Designing a minibinder against an anti-sigma factor antagonist

The target is an anti-sigma factor antagonist from Phycisphaerae, or possibly one domain of it.

Target sequence: MSEETSVIKISEDGDVKKVAFSQPNIIDETTIHQIGKDVLALIDGFERPKLLISFHGVQHMSSAALGVLITCHNRVRVKNGQLYLCDISKQIFEIFKITKLNKMFQIVDTTDVAMKSFK

Starting binder sequence: NKKIIKKIIKLFDFFADLLKDEVKKLKKAKSKEEIEEAIENAETYIDLLVDAVEDVIKEEREEEKQ

This is the structural model for those sequences.
């Protein structure tokens, strides 16, 4: 039996929920499904959720992983919450640009900037 | 040209994978909420794809004029 490993880390700073990734490659479909369930449960637990997702250390993401982000965006929007993404590498940001995800998401450079952006 | 076609193929591949995921969710959906979420996601993917393809085509036309 392999040791269970957390792929995301959840923390709090005030009323902001912070999600970070523990792995550089977010590609495995089973892992991505679990990430989706965990983050969506976090979103559903609050009215007007404030969510920050940091991509520090993330080098590759599959289309499925990006699809989870889109679902999170839509659900946060329905709940009148706020979602910021930060620490996105140059390589991943190019994917965001060509797919127009950069226009859909609120993207800032660092966690510190994101924390100042929440209302 | 070949560069434009390559970009469009990559965009189609990317969003086709996402749409296939929503089809799988619809096949397993048991609630109205699950169905509505999958449709909203699919609509988002289609809107993004159209916008992205339009930009690729506009970018190529501007290069041809120069």
């Amino acid at each position: 039996m392999s040791e269970e490993t957390s792929v995301i880390k959840i923390s709090e700073d005030g009323d902001v929920k912070k999600v970070a990734f523990s792995q550089p490659n977010i590609i495995d479909e089973t892992t991505i499904h679990q990430i989706g369930k965990d983050v969506l449960a976090l979103i559903d637990g609050f009215e007007r959720p404030k969510l920050l997702i940091s991509f520090h250390g993330v080098q590759h993401m599959s289309s499925a992983a990006l699809g989870v982000l889109i679902t999170c965006h839509n659900r946060v929007r329905v709940k009148n919450g706020q979602l910021y993404l930060c620490d996105i590498s140059k390589q991943i940001f190019e994917i965001f640009k060509i797919t127009k995800l950069n226009k859909m998401f609120q993207i800032v450079d660092t966690t510190d900037v994101a924390m100042k952006s929440f209302k | 040209n070949k560069k434009i076609i390559k970009k469009i193929i990559k965009l189609f591949d990317f969003f086709a994978d996402l749409l296939k995921d929503e089809v799988k969710k619809l096949k397993k959906a048991k609630s109205k909420e699950e169905i509505e979420e999958a449709i909203e996601n699919a609509e988002t993917y289609i809107d993004l794809l159209v916008d992205a393809v339009e930009d690729v085509i506009k970018e190529e036309r501007e290069e041809e004029k120069q």

Every structure here, and every judgement about binding, is a computed prediction rather than a measurement.

We begin with F14Y, D17Y and L48G, taking the starting binder as the parent. On its first helix, F14 rests against target S63, L66 and T99, and D17 grazes target S63; on its second, L48 touches target K100. Tell me, what do these mutations do to affinity?

Prediction: They lower it greatly, and no reliable bound structure emerges. Glycine removes a side chain and tends to loosen a helix, but the blame cannot be assigned to one mutation.

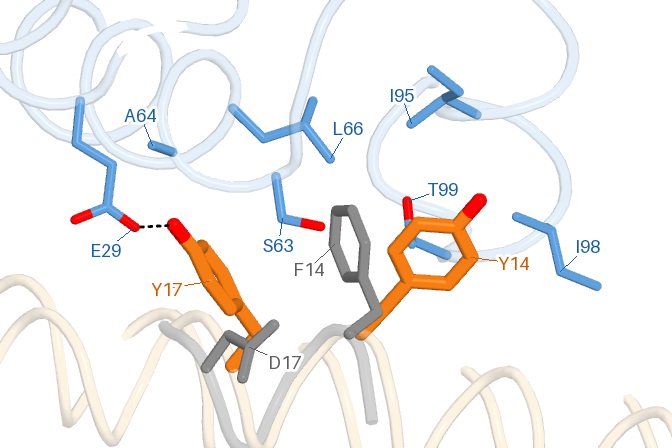
F14Y and D17Y near target S63, L66 and T99, with old side chains in gray, new ones in orange and target residues in blue. Here and below, any dashes link polar atoms that lie close in one sampled model; only those that persist from model to model count as bonds in the text.

The next design combines F14N, D21N and N41F. Binder D21 sits near the like-charged target E29, N41 hydrogen-bonds to target T71 and N74, and F14 is as before. True or false: binding changes very little.

Prediction: False; it deteriorates sharply, again with no trustworthy placement of the binder. Giving up an aromatic ring and a hydrogen-bonding side chain may outweigh any relief of charge repulsion.

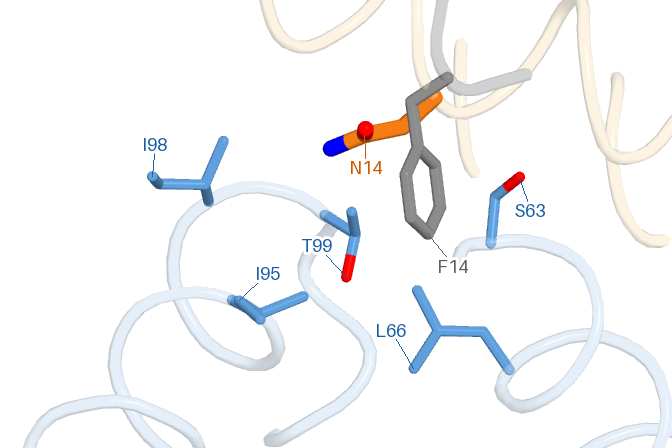
F14N beside target S63, L66, I98 and T99.

Binder F15 leans on target T99. What is your verdict on F15I: a help, a hindrance, or neither?

Prediction: A hindrance. The binding arrangement becomes uncertain, so there are no new contacts to interpret. Isoleucine is still hydrophobic, which suggests that shape matters here too.

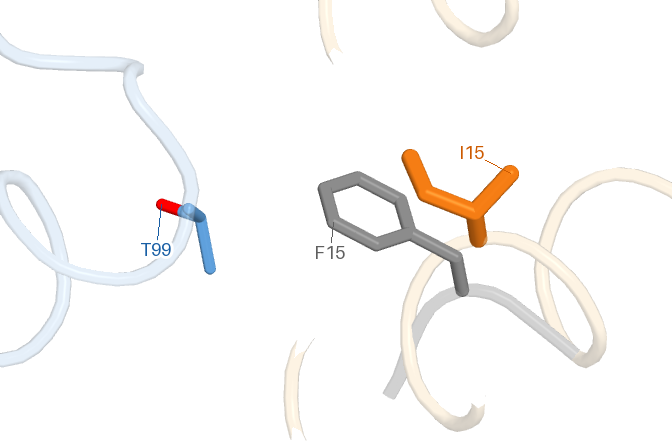
F15I beside target T99.

Now take F14R alone, replacing the ring that meets target S63, L66 and T99. What happens to affinity?

Prediction: It falls. R14 keeps only target T99, and binder L11 loses its own contact with that residue. A flexible, charged chain probably covers this largely nonpolar patch less well than a flat ring.

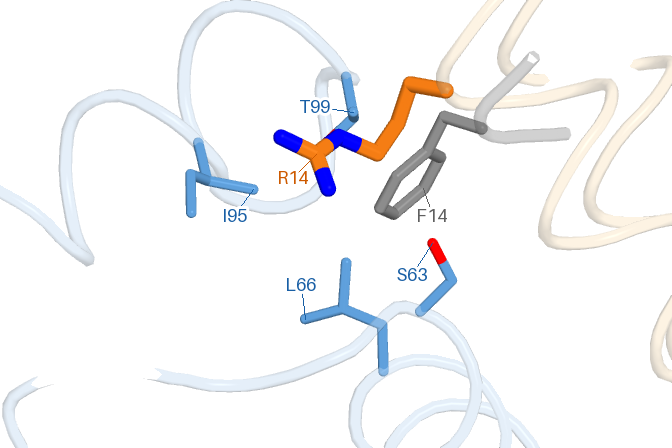
F14R with target S63, L66 and T99.

Binder L48 touches target K100. True or false: L48Y makes little difference to binding.

Prediction: False; binding improves greatly, and this design becomes the parent. Y48 lies against target I70, H73, N74 and M104, hydrogen-bonding to H73 and the backbone of N74. The binder also resettles: its F14 and F15 reach target I70 and its L18 reaches target G67, while a few contacts go, including the salt bridge from binder E37 to target R75. Tyrosine seems suited to a site that offers both nonpolar surface and polar partners.

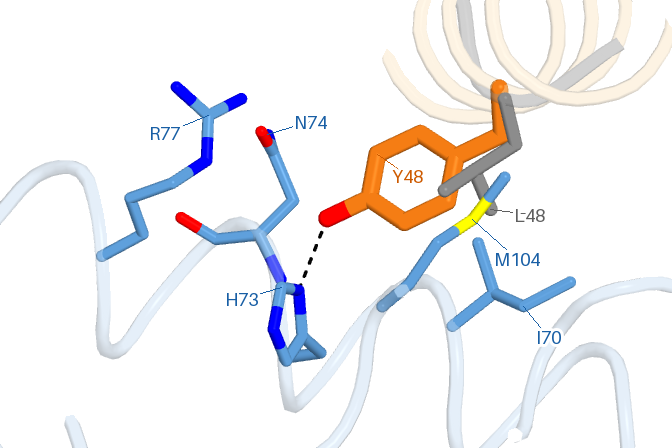
L48Y among target I70, H73, N74 and M104, with the old binder laid onto the new pose.

Consider D21R, Y48F and E54N together. Binder D21 still faces target E29, Y48 makes the contacts just described, and E54 has no lasting partner on the target. Do they help, hinder, or neither?

Prediction: They hinder, badly. R21 forms a salt bridge with target E29 and touches target A64, while N54 stays out of contact. F48 remains against target I70, H73 and M104 but cannot make the tyrosine's hydrogen bonds, a plausible cost that this combination does not isolate.

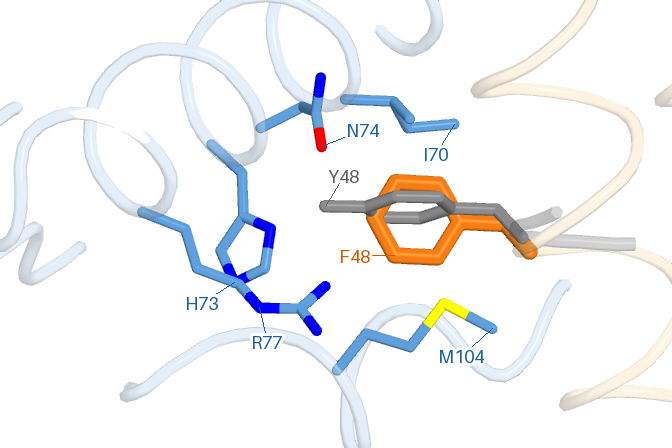
Y48F with target I70, H73, N74 and M104.

In the parent, F14 spans target S63, L66, I70 and T99. Tell me what F14T does to affinity.

Prediction: It lowers it steeply. T14 only skims target S63, L66 and T99, and binder Y48 loses its hydrogen bond to the backbone of target N74. New salt bridges to target E29 and R75 do not compensate. Threonine is probably too small to fill the space, and the disturbance appears to spread to the other helix.

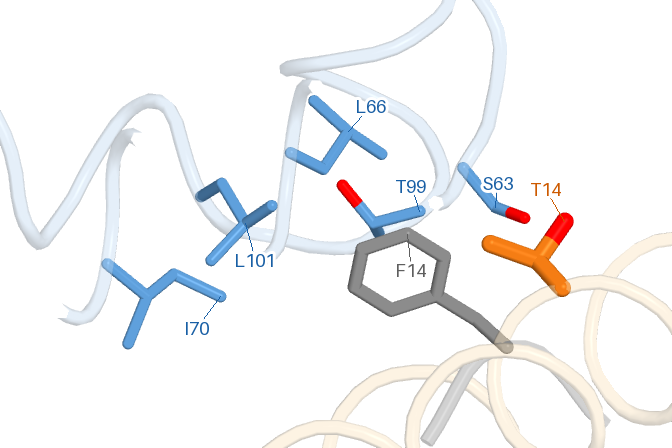
F14T with target S63, L66, I70 and T99.

Y48F by itself removes just the hydroxyl from the residue that hydrogen-bonds to target H73 and N74. True or false: binding hardly changes.

Prediction: False; it becomes much weaker. The ring moves to target K100 and L101, keeping M104, and binder F14 and F15 both lose target I70. In this parent, the hydroxyl seems to help hold the ring, and the binder with it, in position.

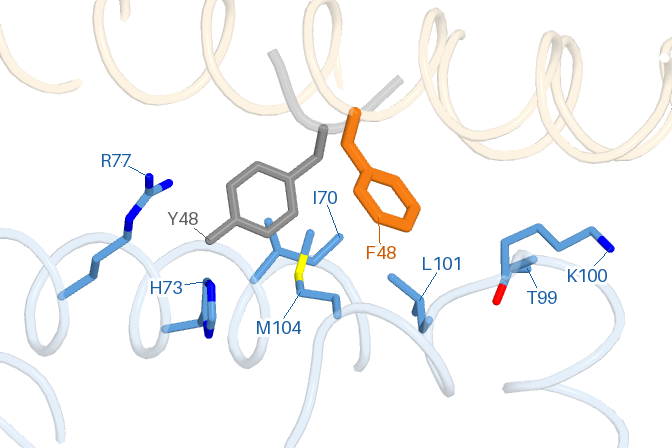
Y48F with target I70, H73, K100, L101 and M104.

Now combine D21R, D51M and D55E. Binder D21 is close to target E29, D51 brushes target M104, and D55 forms a salt bridge with target K100. What is your verdict?

Prediction: A help, and this design is the new parent. R21 pairs with target E29, hydrogen-bonds to target S63 and touches target A64; binder D17 also gains a hydrogen bond to that serine. M51 settles against target M104, and E55 lies along target K100 and K103. Turning repulsion into attraction and giving methionine a nonpolar neighbor both make chemical sense, though the gain belongs to the group.

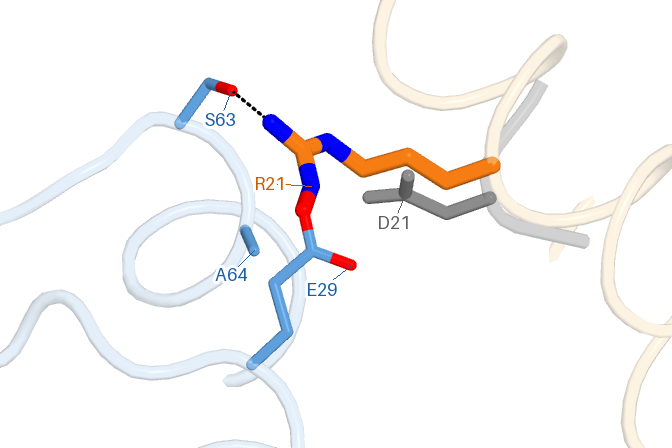
D21R with target E29, S63 and A64.

Binder M51 now rests on target M104. What does M51I do to affinity?

Prediction: It leaves it about the same, and the parent stays. I51 touches the same methionine, so a branched hydrophobic side chain appears to serve equally well.

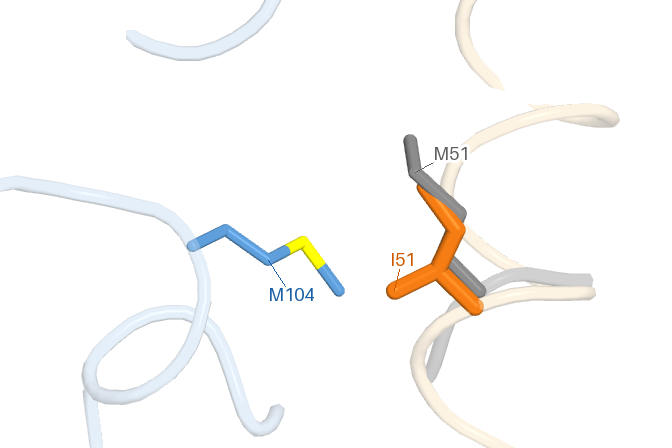
M51I beside target M104.

Binder Y45 covers target G67, I70 and T71. True or false: Y45F changes binding very little.

Prediction: True. F45 meets the same residues, suggesting that the ring does the work here and the hydroxyl is dispensable. The parent keeps its tyrosine.

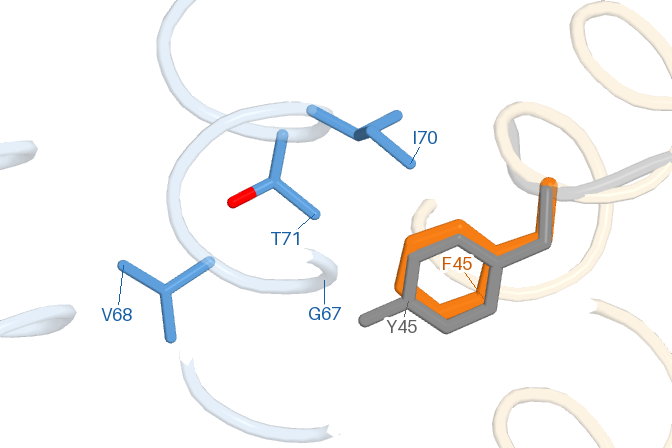
Y45F with target G67, I70 and T71.

Return to binder M51 and its partner, target M104. Would M51V be a help, a hindrance, or neither?

Prediction: Neither, really, so M51 is retained. Even the shorter valine reaches target M104, which implies that this contact is undemanding about size.

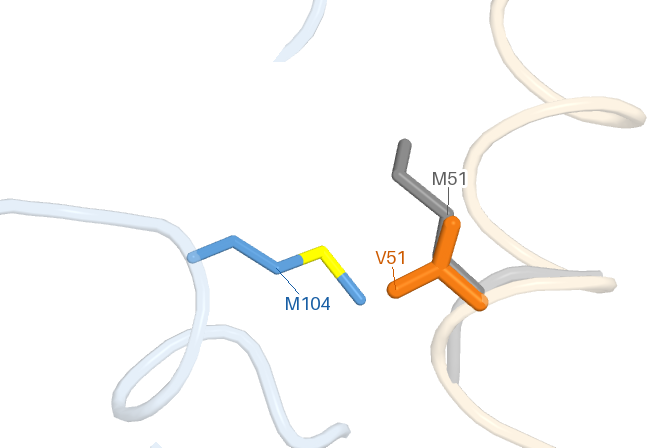
M51V beside target M104.

Next come L11I, T44I and Y48F. Binder L11 touches target T99, T44 touches target N74, and Y48 sits against target I70, H73, N74 and M104 with its hydrogen bonds. Tell me how affinity responds.

Prediction: It barely moves, and the parent is unchanged. I11 only grazes target I98, T99 and K100, while I44 meets target I70 and N74. F48 contacts target I70, H73, L101 and M104, and binder F14 also gains target L101. Added nonpolar contact may offset the missing hydrogen bonds, but the parent also differs from the earlier tests, so we cannot say why Y48F is tolerated here.

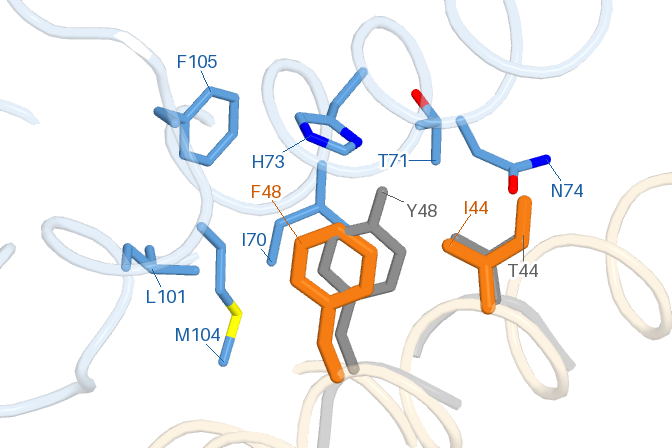
Y48F and T44I with target I70, H73, N74, L101 and M104.

Binder F15 lies against target I70. True or false: F15W has little effect on binding.

Prediction: False; binding deteriorates. W15 keeps target I70 and adds target L101, so the contacts do not explain the loss. As with isoleucine, the shape may simply fit less well than phenylalanine's.

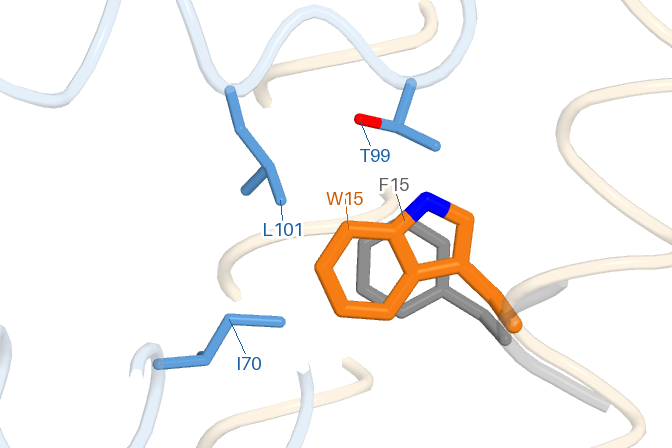
F15W with target I70, T99 and L101.

Try K10R, F14M and L18Y. Binder K10 touches target I98, F14 spans target S63, L66, I70 and T99, and L18 lies over target S63 and G67. How would you judge this set?

Prediction: A hindrance. R10 and Y18 keep the old partners, and Y18 adds a hydrogen bond to the backbone of target S63, but binder D17 and R21 lose theirs to that serine. M14 holds only target T99. That shrunken contact echoes F14R, although any of the mutations could contribute.

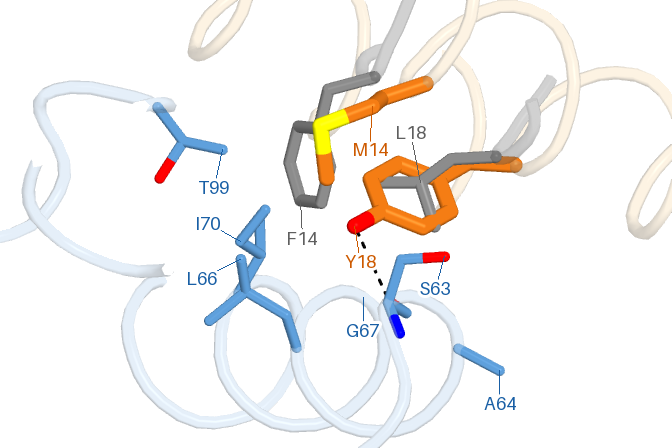
L18Y and F14M with target S63, L66, G67, I70 and T99.

Take F15L, E40D and E59S. Binder F15 meets target I70, E40 brushes target R75, and E59 has a salt bridge with target K100. What becomes of affinity?

Prediction: It drops a long way. L15 and D40 make no consistent contact with the target, and S59 only skims target K100. Binder Y48 also leaves target H73, hydrogen-bonding to the backbone of target T99 instead. Shortening these side chains together probably removes support for the parent's arrangement.

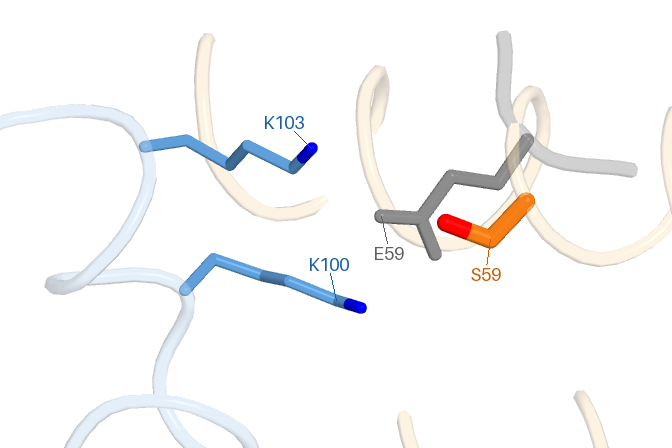
E59S near target K100 and K103.

Binder E55 lies along target K100 and K103. True or false: E55W leaves binding much as it is.

Prediction: True, and E55 stays. W55 touches both lysines, and binder E59 gains a salt bridge to target K103. A lysine's long hydrocarbon stem can rest against a ring, which may be why a negative charge is optional at this binder position.

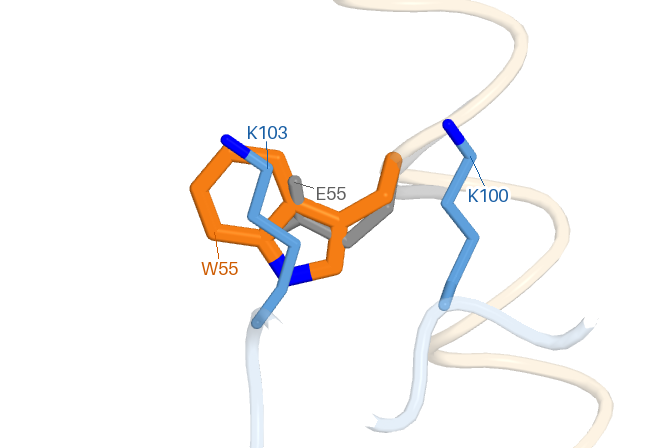
E55W with target K100 and K103.

Consider L11M, L18I and E40W. Binder L11 touches target T99, L18 covers target S63 and G67, and E40 makes glancing contact with target R75. A help, a hindrance, or neither?

Prediction: A hindrance. M11 only brushes target I98, T99 and K100, I18 keeps the leucine's partners, and W40 finds no stable contact. A looser fit at binder position 11 is one possibility, but these small contact changes do not clearly account for the result.

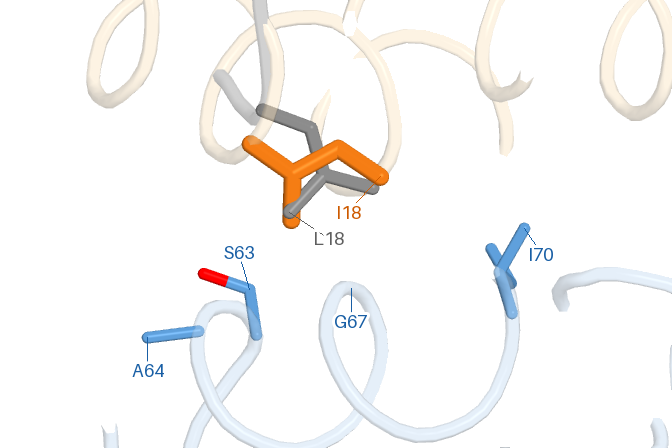
L18I with target S63, A64, G67 and I70.

The best design overall carries L48Y together with D21R, D51M and D55E. It is predicted to bind much better than the starting binder, and its interface is modelled with confidence.

Final binder sequence: NKKIIKKIIKLFDFFADLLKREVKKLKKAKSKEEIEEAIENAETYIDYLVMAVEEVIKEEREEEKQ

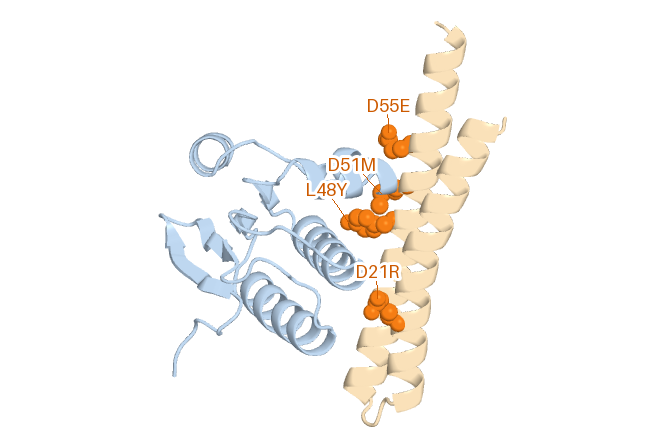
The final complex, with the target in pale blue, the binder in pale orange and the side chains that differ from the start as orange spheres.

So what does this target want? The predictions favor aromatic rings from both binder helices gathered around target I70. Binder position 48 prefers tyrosine, which also reaches target M104 and hydrogen-bonds to target H73 and N74. Positions 14 and 15 prefer phenylalanine, with F14 extending across target S63, L66 and T99, while position 45 accepts tyrosine or phenylalanine.

Around that core, the favored design has leucine at 18 over target S63 and G67, arginine at 21 facing target E29, and glutamate at 59 paired with target K100, though none of these is tested alone. There is freedom at binder position 51, where methionine, isoleucine and valine all suit target M104, and at 55, where glutamate or tryptophan can lie along the target's lysines.

The predictions argue against replacing binder F14 with something small or charged, and against changing F15, even for another hydrophobic residue. They also discourage removing the Y48 hydroxyl, a loss tolerated only alongside other mutations. An extra contact is not enough by itself, since several designs gain one and are still expected to bind less well.